Mutations in a minibinder against a DUF4160 domain-containing protein

The target is a DUF4160 domain-containing protein from Bacteroidota.

Target sequence: MPKLLIYRAVWIFTIFGTDIFENRMHIHVGRKGTEKLCKIWLEPTVEIAKPGELSTSEQREVLQITELYKERLIQQWQQFLTGQKIEIIKVN

Starting binder sequence: SAAIRRFFERQFLFARNPRVDPRSARIRAGFVREAYRVYRRARSSREHFRIVERRVLPRYLRRARSREDRKFFRNTLAELRRFYAAQ

Modelled complex:
Amino acid sequence: MPKLLIYRAVWIFTIFGTDIFENRMHIHVGRKGTEKLCKIWLEPTVEIAKPGELSTSEQREVLQITELYKERLIQQWQQFLTGQKIEIIKVN
Amino acid sequence: SAAIRRFFERQFLFARNPRVDPRSARIRAGFVREAYRVYRRARSSREHFRIVERRVLPRYLRRARSREDRKFFRNTLAELRRFYAAQ
């Protein structure tokens, strides 16, 4: 599960690459140790797929970061699918 | 079309996921390629979707090597429907 973005050193954005029939770009977000991560669609629009363990205010906050970095996250997805190295984005 | 071309480029990337068995990846890419060829000839988004659903999908469901292949084809069609609904 490659890390894509770390926000405020506590929020980790990752790709779950275990589904081999997946064909819609998305990310999973949570703090270290979270069991049920928040799932967020990247396309066609940024929106919550599953809230996981995140509160409504936490979901709103991570959605804002996801929207701001949407195109870079999509590029990282393309790198993942083509076997390229992914550089982690660090956001304060 | 720049948006629909980007849509199919995405589907090609997913079809060729390096974690997919190479024979399955070839069949998945074939489905996406044929669906794109229908787009280029179809007169409307409705016609495009119907031809893929009624003519292309059944052929590829028969060629599927796994339940995951069949799910991929159905997911591609669902994503196409969602793409057109958002236009």
């Amino acid at each position: 599960m490659p890390k894509l973005l770390i926000y405020r050193a506590v929020w980790i954005f990752t790709i779950f690459g275990t589904d081999i029939f997946e064909n819609r770009m998305h990310i999973h977000v949570g703090r270290k140790g979270t069991e049920k991560l928040c799932k967020i669609w990247l396309e066609p629009t940024v929106e919550i797929a599953k809230p996981g363990e995140l509160s409504t205010s936490e979901q709103r906050e991570v959605l804002q970061i996801t929207e701001l970095y949407k195109e870079r996250l999509i590029q990282q997805w393309q790198q993942f699918l083509t076997g390229q190295k992914i550089e982690i984005i660090k956001v304060n | 079309s720049a948006a629909i071309r980007r849509f199919f480029e995405r589907q090609f990337l997913f079809a060729r996921n390096p974690r997919v068995d190479p024979r399955s990846a070839r069949i998945r890419a074939g489905f996406v390629r044929e669906a794109y060829r229908v787009y280029r000839r179809a007169r409307s988004s409705r016609e495009h979707f119907r031809i893929v659903e009624r003519r292309v999908l059944p052929r590829y469901l028969r060629r599927a090597r796994s339940r995951e292949d069949r799910k991929f084809f159905r997911n591609t069609l669902a994503e196409l429907r969602r793409f057109y609904a958002a236009q």

All structures are computed models of the binder with its target, and all binding outcomes are predictions drawn from them, not measurements.

In the first trial, scoring of R6K+R28K+K71R against the target places its predicted binding far below that of the starting design. Originally, binder Arg28 hydrogen-bonds to the backbone of target Ile20, binder Lys71 lies against target Phe21, and binder Arg6 makes no lasting contact. All three mutations preserve positive charge, yet the variant cannot be placed reliably on the target, leaving the cause unresolved. The starting sequence remains the working design.

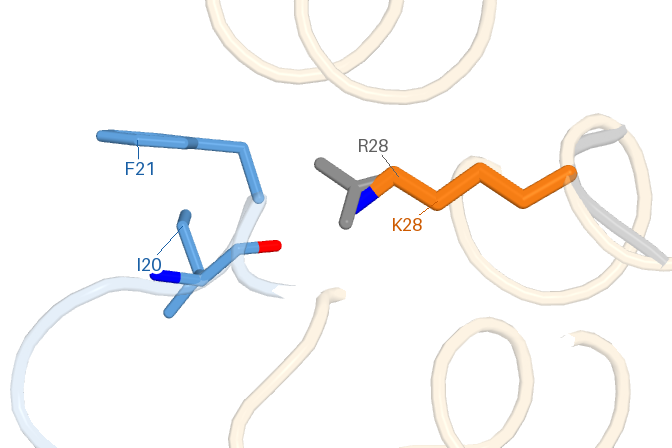
R28K overlaid on the earlier pose near target Ile20 and Phe21, with the old side chain gray, the new one orange and target residues blue. Only one of the repeated predictions is pictured each time, with dashes for its possible hydrogen bonds; the text counts only contacts that most of the models share.

In this model, F14Y+E68R+T76A appears to leave the binder much worse at binding the target. Binder Phe14 normally nestles among target residues 22 to 25, Trp77 and Leu81. On binder helix 4, Glu68 meets target Ile20 and Phe21, and Thr76 hydrogen-bonds to target Asn23. The mutations add a hydroxyl, reverse a charge and remove a hydroxyl, respectively, and no dependable complex emerges to separate their effects.

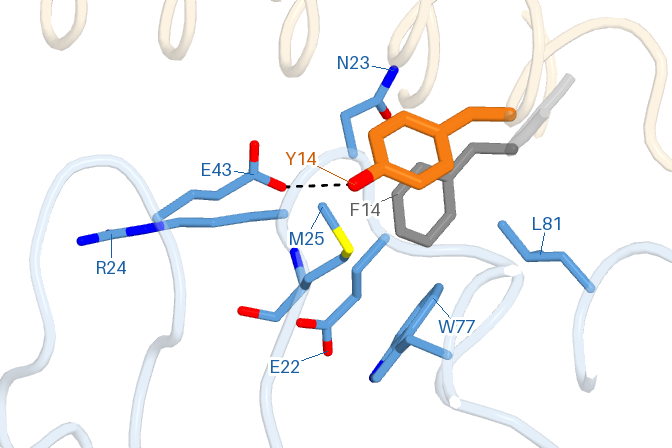
F14Y among target Glu22, Asn23, Arg24, Met25, Glu43, Trp77 and Leu81.

L13I+E79N may render the binder more potent than the working design, according to the prediction. On binder helix 1, Ile13 keeps leucine's contact with target Gln78 and adds Leu81. On helix 4, Asn79 stays against target Arg24 and gains a hydrogen bond to the backbone of target Asn23, which an amide can donate and a carboxylate cannot. Nearby contacts also shift, with binder Arg82 reaching target Pro44. Either mutation could be responsible, and both are carried forward.

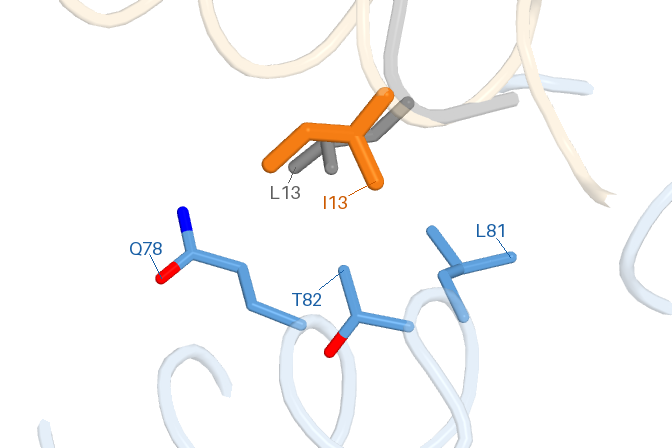
L13I beside target Gln78, Leu81 and Thr82.

Against the target, R40L+F72N+T76A makes for a much worse predicted binder. Binder Arg40 has no stable target contact, but binder Phe72 and Thr76 both engage target Asn23, the former through packing and a backbone hydrogen bond. Losing the ring and the hydroxyl may undermine that site, although the variant's placement is too uncertain to tell.

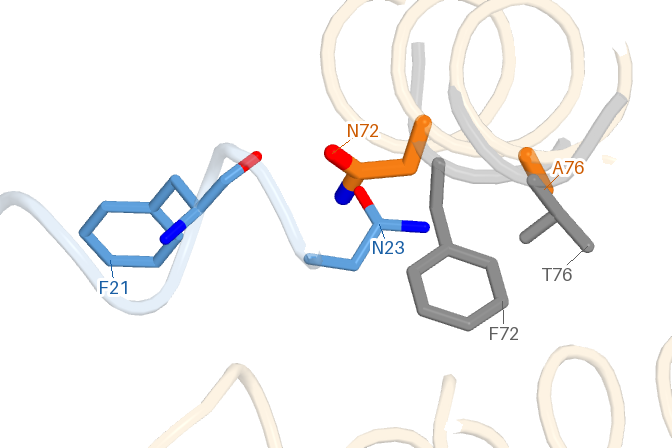
F72N+T76A superimposed on the earlier pose, with target Phe21 and Asn23.

For the N75L variant, the predicted affinity declines. In the working design, Asn75 on binder helix 4 only grazes target Phe21, Glu22 and Asn23. Leucine settles against target Asn23, and binder Asn17 gains a hydrogen bond to the backbone of target Ile20. These added contacts do not explain the decline, and asparagine stays.

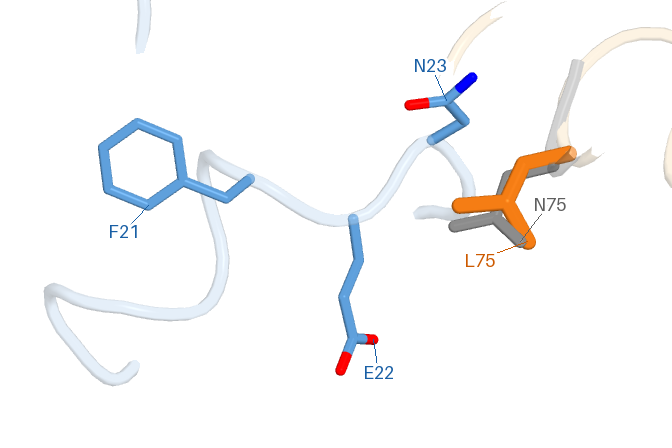
N75L next to target Phe21, Glu22 and Asn23.

Introducing N75F+R82A is expected to lower binding sharply. Binder Phe75 reaches a hydrophobic patch formed by target Ile20, Phe21 and Leu81. Further along helix 4, Ala82 gives up arginine's packing against target Arg24 and Pro44 and merely brushes target Thr82. That loss may outweigh any relief from removing a positive charge near target Arg24, but the trial does not isolate it.

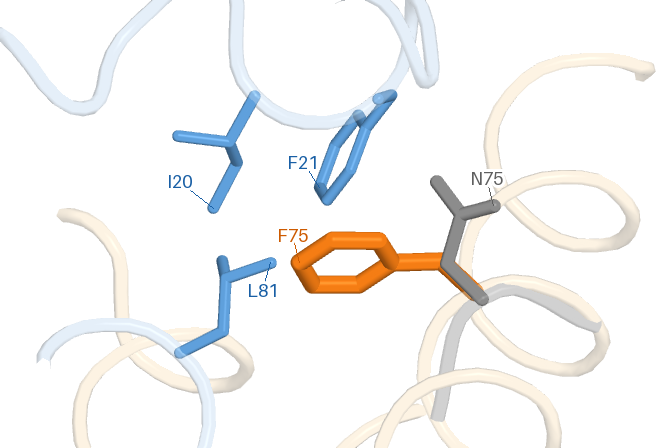
N75F with target Ile20, Phe21 and Leu81, the old binder overlaid on the new pose.

Scoring of R82Q+F83L places its predicted binding below that of the working design. Binder Gln82 retains target Pro44 but loses Arg24. Binder Leu83 rests against that proline more fully than phenylalanine does, while binder Ala86 loses contact with it. The long arginine side chain again seems useful, though the change at position 83 may share the cost.

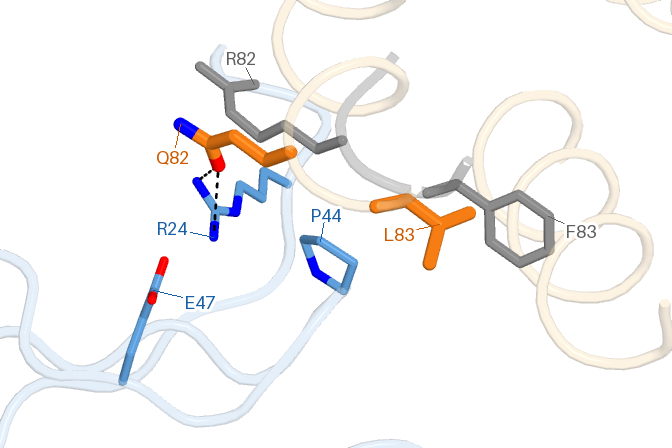
R82Q+F83L near target Arg24, Pro44 and Glu47.

In this model, F14Y alone appears to leave the binder worse at binding the target. Binder Tyr14 hydrogen-bonds to target Glu43 and the Met25 backbone, but loses phenylalanine's packing with target Ile20, Arg24 and Leu81. Binder Gln11, Phe72 and Thr76 also lose hydrogen bonds to target Asn23. Accommodating the hydroxyl probably disturbs more of the interface than its new bonds repay.

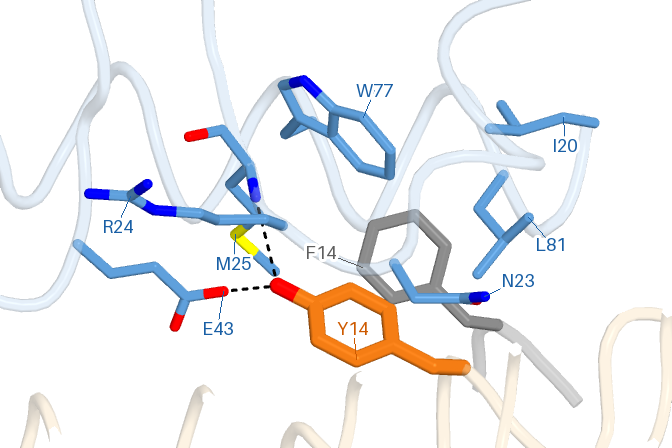
F14Y surrounded by target Ile20, Asn23, Arg24, Met25, Glu43, Trp77 and Leu81.

Q11E+F14M may render the binder far less potent than the working design, as modeled. Binder Gln11 hydrogen-bonds to target Asn23, including its backbone, and glutamate lacks the amide's donor group. Methionine replaces the flat ring of binder Phe14 with a flexible chain. Either could weaken the grip of helix 1, but the model finds no trustworthy bound arrangement.

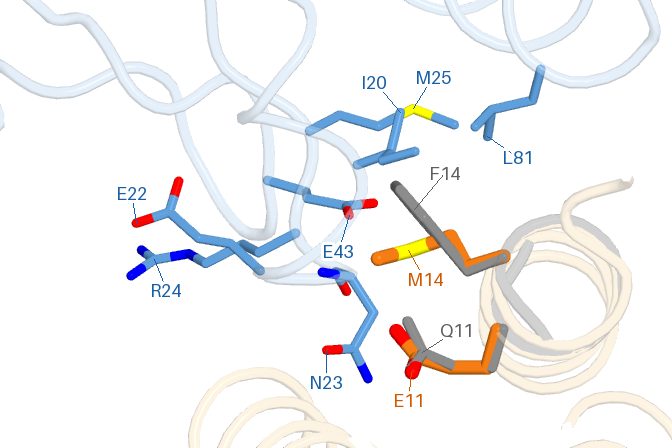
Q11E+F14M overlaid on the earlier pose, with target residues including Asn23, Met25 and Leu81.

Against the target, F72H+N75F makes for an essentially unchanged binder in the prediction. Binder Phe75 again covers target Ile20, Phe21 and Leu81. Binder His72 contacts target Phe21 instead of Asn23, and binder Thr76 loses its hydrogen bond to that asparagine. Gains and losses may cancel, and neither mutation is kept. Since Phe75 is tolerated here, R82A becomes the likelier source of the earlier drop with N75F+R82A.

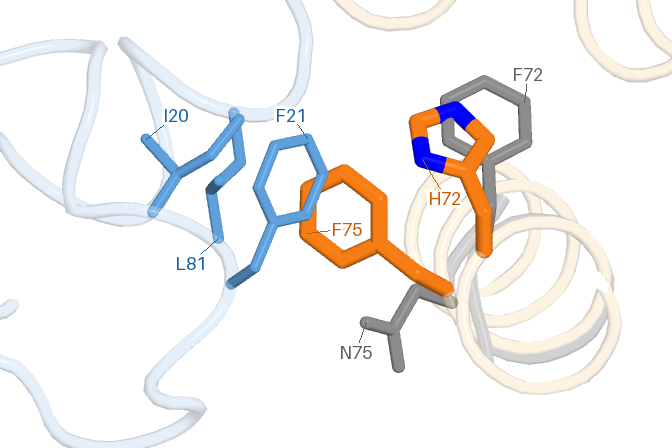
F72H+N75F with target Ile20, Phe21 and Leu81, the old binder superimposed on the new pose.

For the R10L+R82L+A86D variant, the computed affinity declines steeply. In the working design, binder Arg10 forms a salt bridge with target Glu43 and leans on target Met25 and Ile74, while binder Arg82 and Ala86 meet target Pro44. Removing arginines and adding an aspartate near target Glu43 could be electrostatically unfavorable, but there is no reliable complex to confirm this.

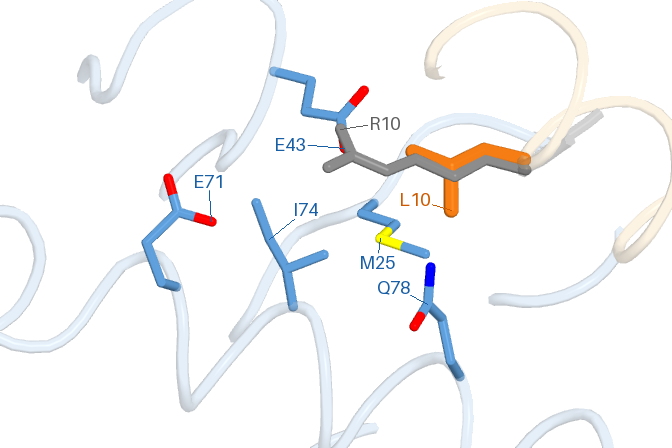
R10L with target Met25, Glu43, Glu71, Ile74 and Gln78.

Introducing R10L+T76S is predicted to lower binding. Binder Leu10 keeps target Met25 and exchanges Ile74 for Gln78, but cannot form the salt bridge. Binder Ser76 retains a hydroxyl yet only skims target Asn23, perhaps because threonine's branch helps orient the hydrogen bond. Both lost polar interactions may contribute.

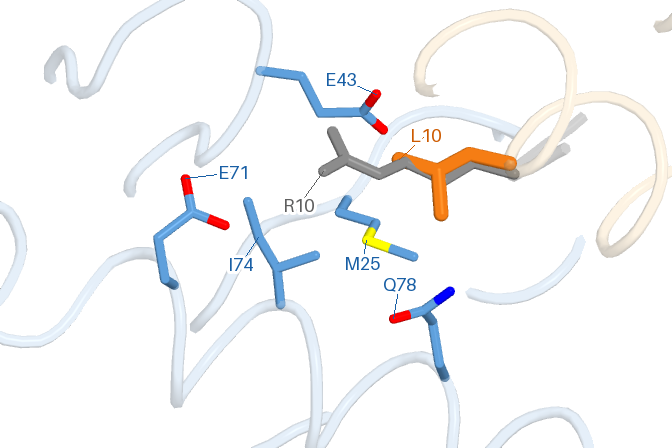
R10L alongside target Met25, Glu43, Glu71, Ile74 and Gln78.

Scoring of F83Y against the target places its predicted binding above that of the working design. Phe83, near the end of binder helix 4, hardly reaches target Pro44. Tyrosine packs against both Glu43 and Pro44 of the target and hydrogen-bonds to Glu43. The hydroxyl likely gives an underused ring a polar anchor, without the losses seen at binder position 14. Tyr83 joins the working design.

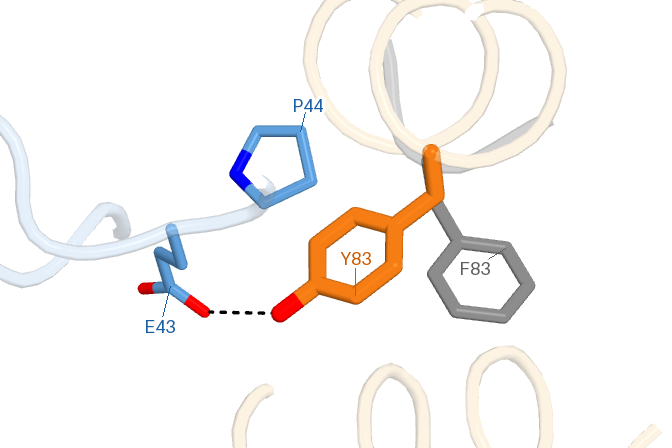
F83Y beside target Glu43 and Pro44.

In this model, N79F+A86R appears to leave the binder far worse at binding. Binder Phe79 lies against target Asn23 and Arg24 but cannot make asparagine's hydrogen bond to the target backbone. Binder Arg86 extends from target Pro44 to Thr45, while binder Arg82 loses target Arg24 and binder Arg10 loses target Ile74. A bulky ring at a polar site is a plausible cause, though the added charge may also matter.

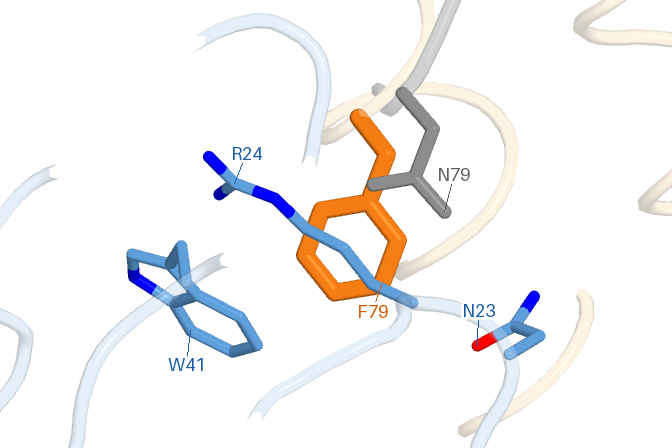
N79F near target Asn23, Arg24 and Trp41.

N17A+R19F may render the binder more potent than the working design, the model suggests. Both positions lie in the loop after binder helix 1. Position 17 makes only marginal contact with target Leu81 before and after. Binder Arg19 scarcely meets target Gly17, whereas Phe19 packs against target Ile20 and Leu81. Binder Asn75 and Asn79 also gain contacts with target Glu22. Covering the hydrophobic patch probably helps, though the mutations are only tested together, and both are retained.

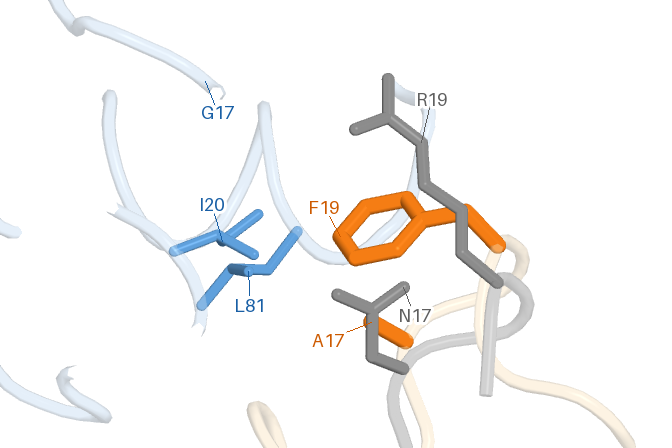
N17A+R19F with target Gly17, Ile20 and Leu81.

Against the target, I13L+P18I+E68Q makes for a better predicted binder. Binder Pro18 contacts target Thr82, whereas Ile18 spans target Leu81, Thr82 and Gly83 and forms a backbone-to-backbone hydrogen bond with Leu81. Replacing proline frees the backbone and supplies an amide hydrogen, which may help the loop seat: binder Ala17 now engages target Leu81, and binder Phe19 adds target Phe80. The restored binder Leu13 keeps only target Gln78, and position 68 has no persistent contact either way. The loop is thus the likeliest source of the gain, and all three mutations are carried forward.

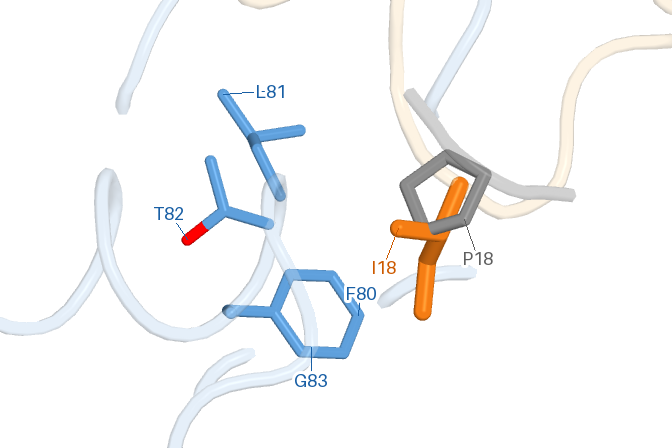
P18I beside target Phe80, Leu81, Thr82 and Gly83.

For the F14L+F72Y variant, the modeled affinity declines. Binder Leu14 keeps target Asn23 and Leu81 but no longer reaches Arg24, Met25 or Trp77. Binder Tyr72 reproduces phenylalanine's contacts with target Asn23, so incomplete filling of the site around position 14 is the more probable explanation.

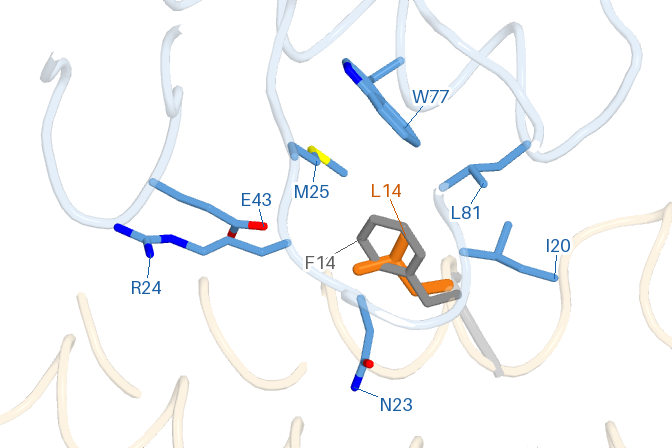
F14L among target Ile20, Asn23, Arg24, Met25, Glu43, Trp77 and Leu81.

Introducing A17L+F19G+T76Y is expected to lower binding greatly. Binder Leu17 reaches target Ile20 as well as Leu81, but binder Gly19 loses all of phenylalanine's packing, and binder Ile18 loses its backbone bond to target Leu81. Binder Tyr76 also fails to keep the hydrogen bond to target Asn23. The leucine apparently cannot offset these losses, and the mutations are discarded.

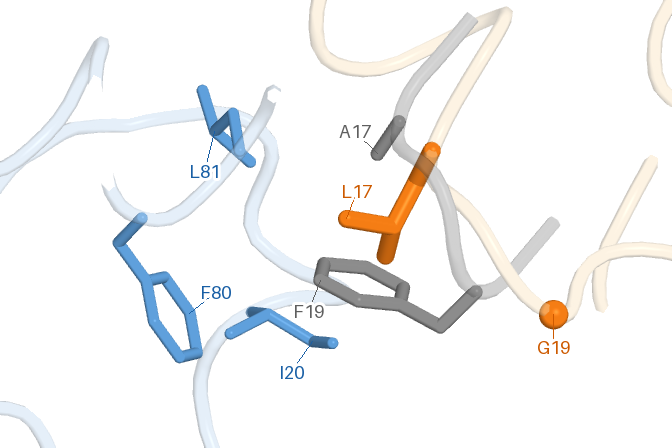
A17L+F19G with target Ile20, Phe80 and Leu81.

The best design overall carries N17A+P18I+R19F+E68Q+E79N+F83Y. It is predicted to bind far better than the starting design, and its interface is modeled with confidence.

Final binder sequence: SAAIRRFFERQFLFARAIFVDPRSARIRAGFVREAYRVYRRARSSREHFRIVERRVLPRYLRRARSRQDRKFFRNTLANLRRYYAAQ

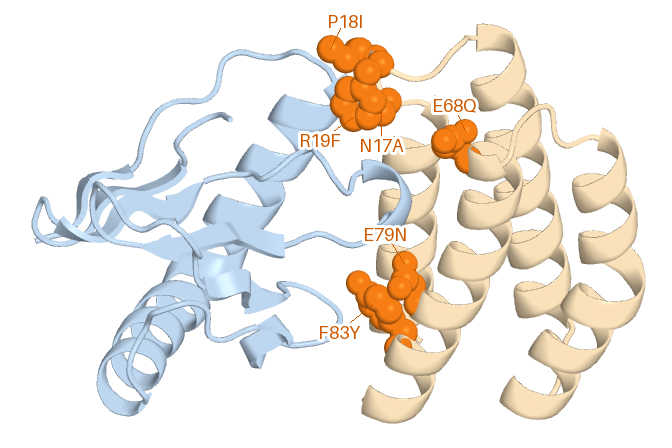
The final complex, with the target pale blue, the binder pale orange and side chains that differ from the start as orange spheres.

The predictions favor a binder that covers the hydrophobic surface around target Ile20, Trp77 and Leu81 while hydrogen-bonding to the target loops at Asn23 and Glu43. Binder position 14 is best served by phenylalanine, which spans target Asn23 to Met25, Trp77 and Leu81. In the binder loop, the favored residues are a hydrophobic non-proline such as isoleucine at 18 and an aromatic at 19. Along binder helix 4, Phe72 and the compact polar residues Asn75, Thr76 and Asn79 engage target residues 21 to 24. Target Glu43 is matched by a positive charge at binder position 10 and a tyrosine hydroxyl at 83, with binder Arg82 packing nearby.

The predictions disfavor tyrosine at binder position 14 and leucine at 75. On the less direct evidence of combined mutations, they also disfavor shrinking binder Phe14 or Phe19, replacing Arg10 or Arg82, and giving up the hydrogen bonds of Thr76 or Asn79. New contacts appear most useful when they leave the network around target Asn23 in place.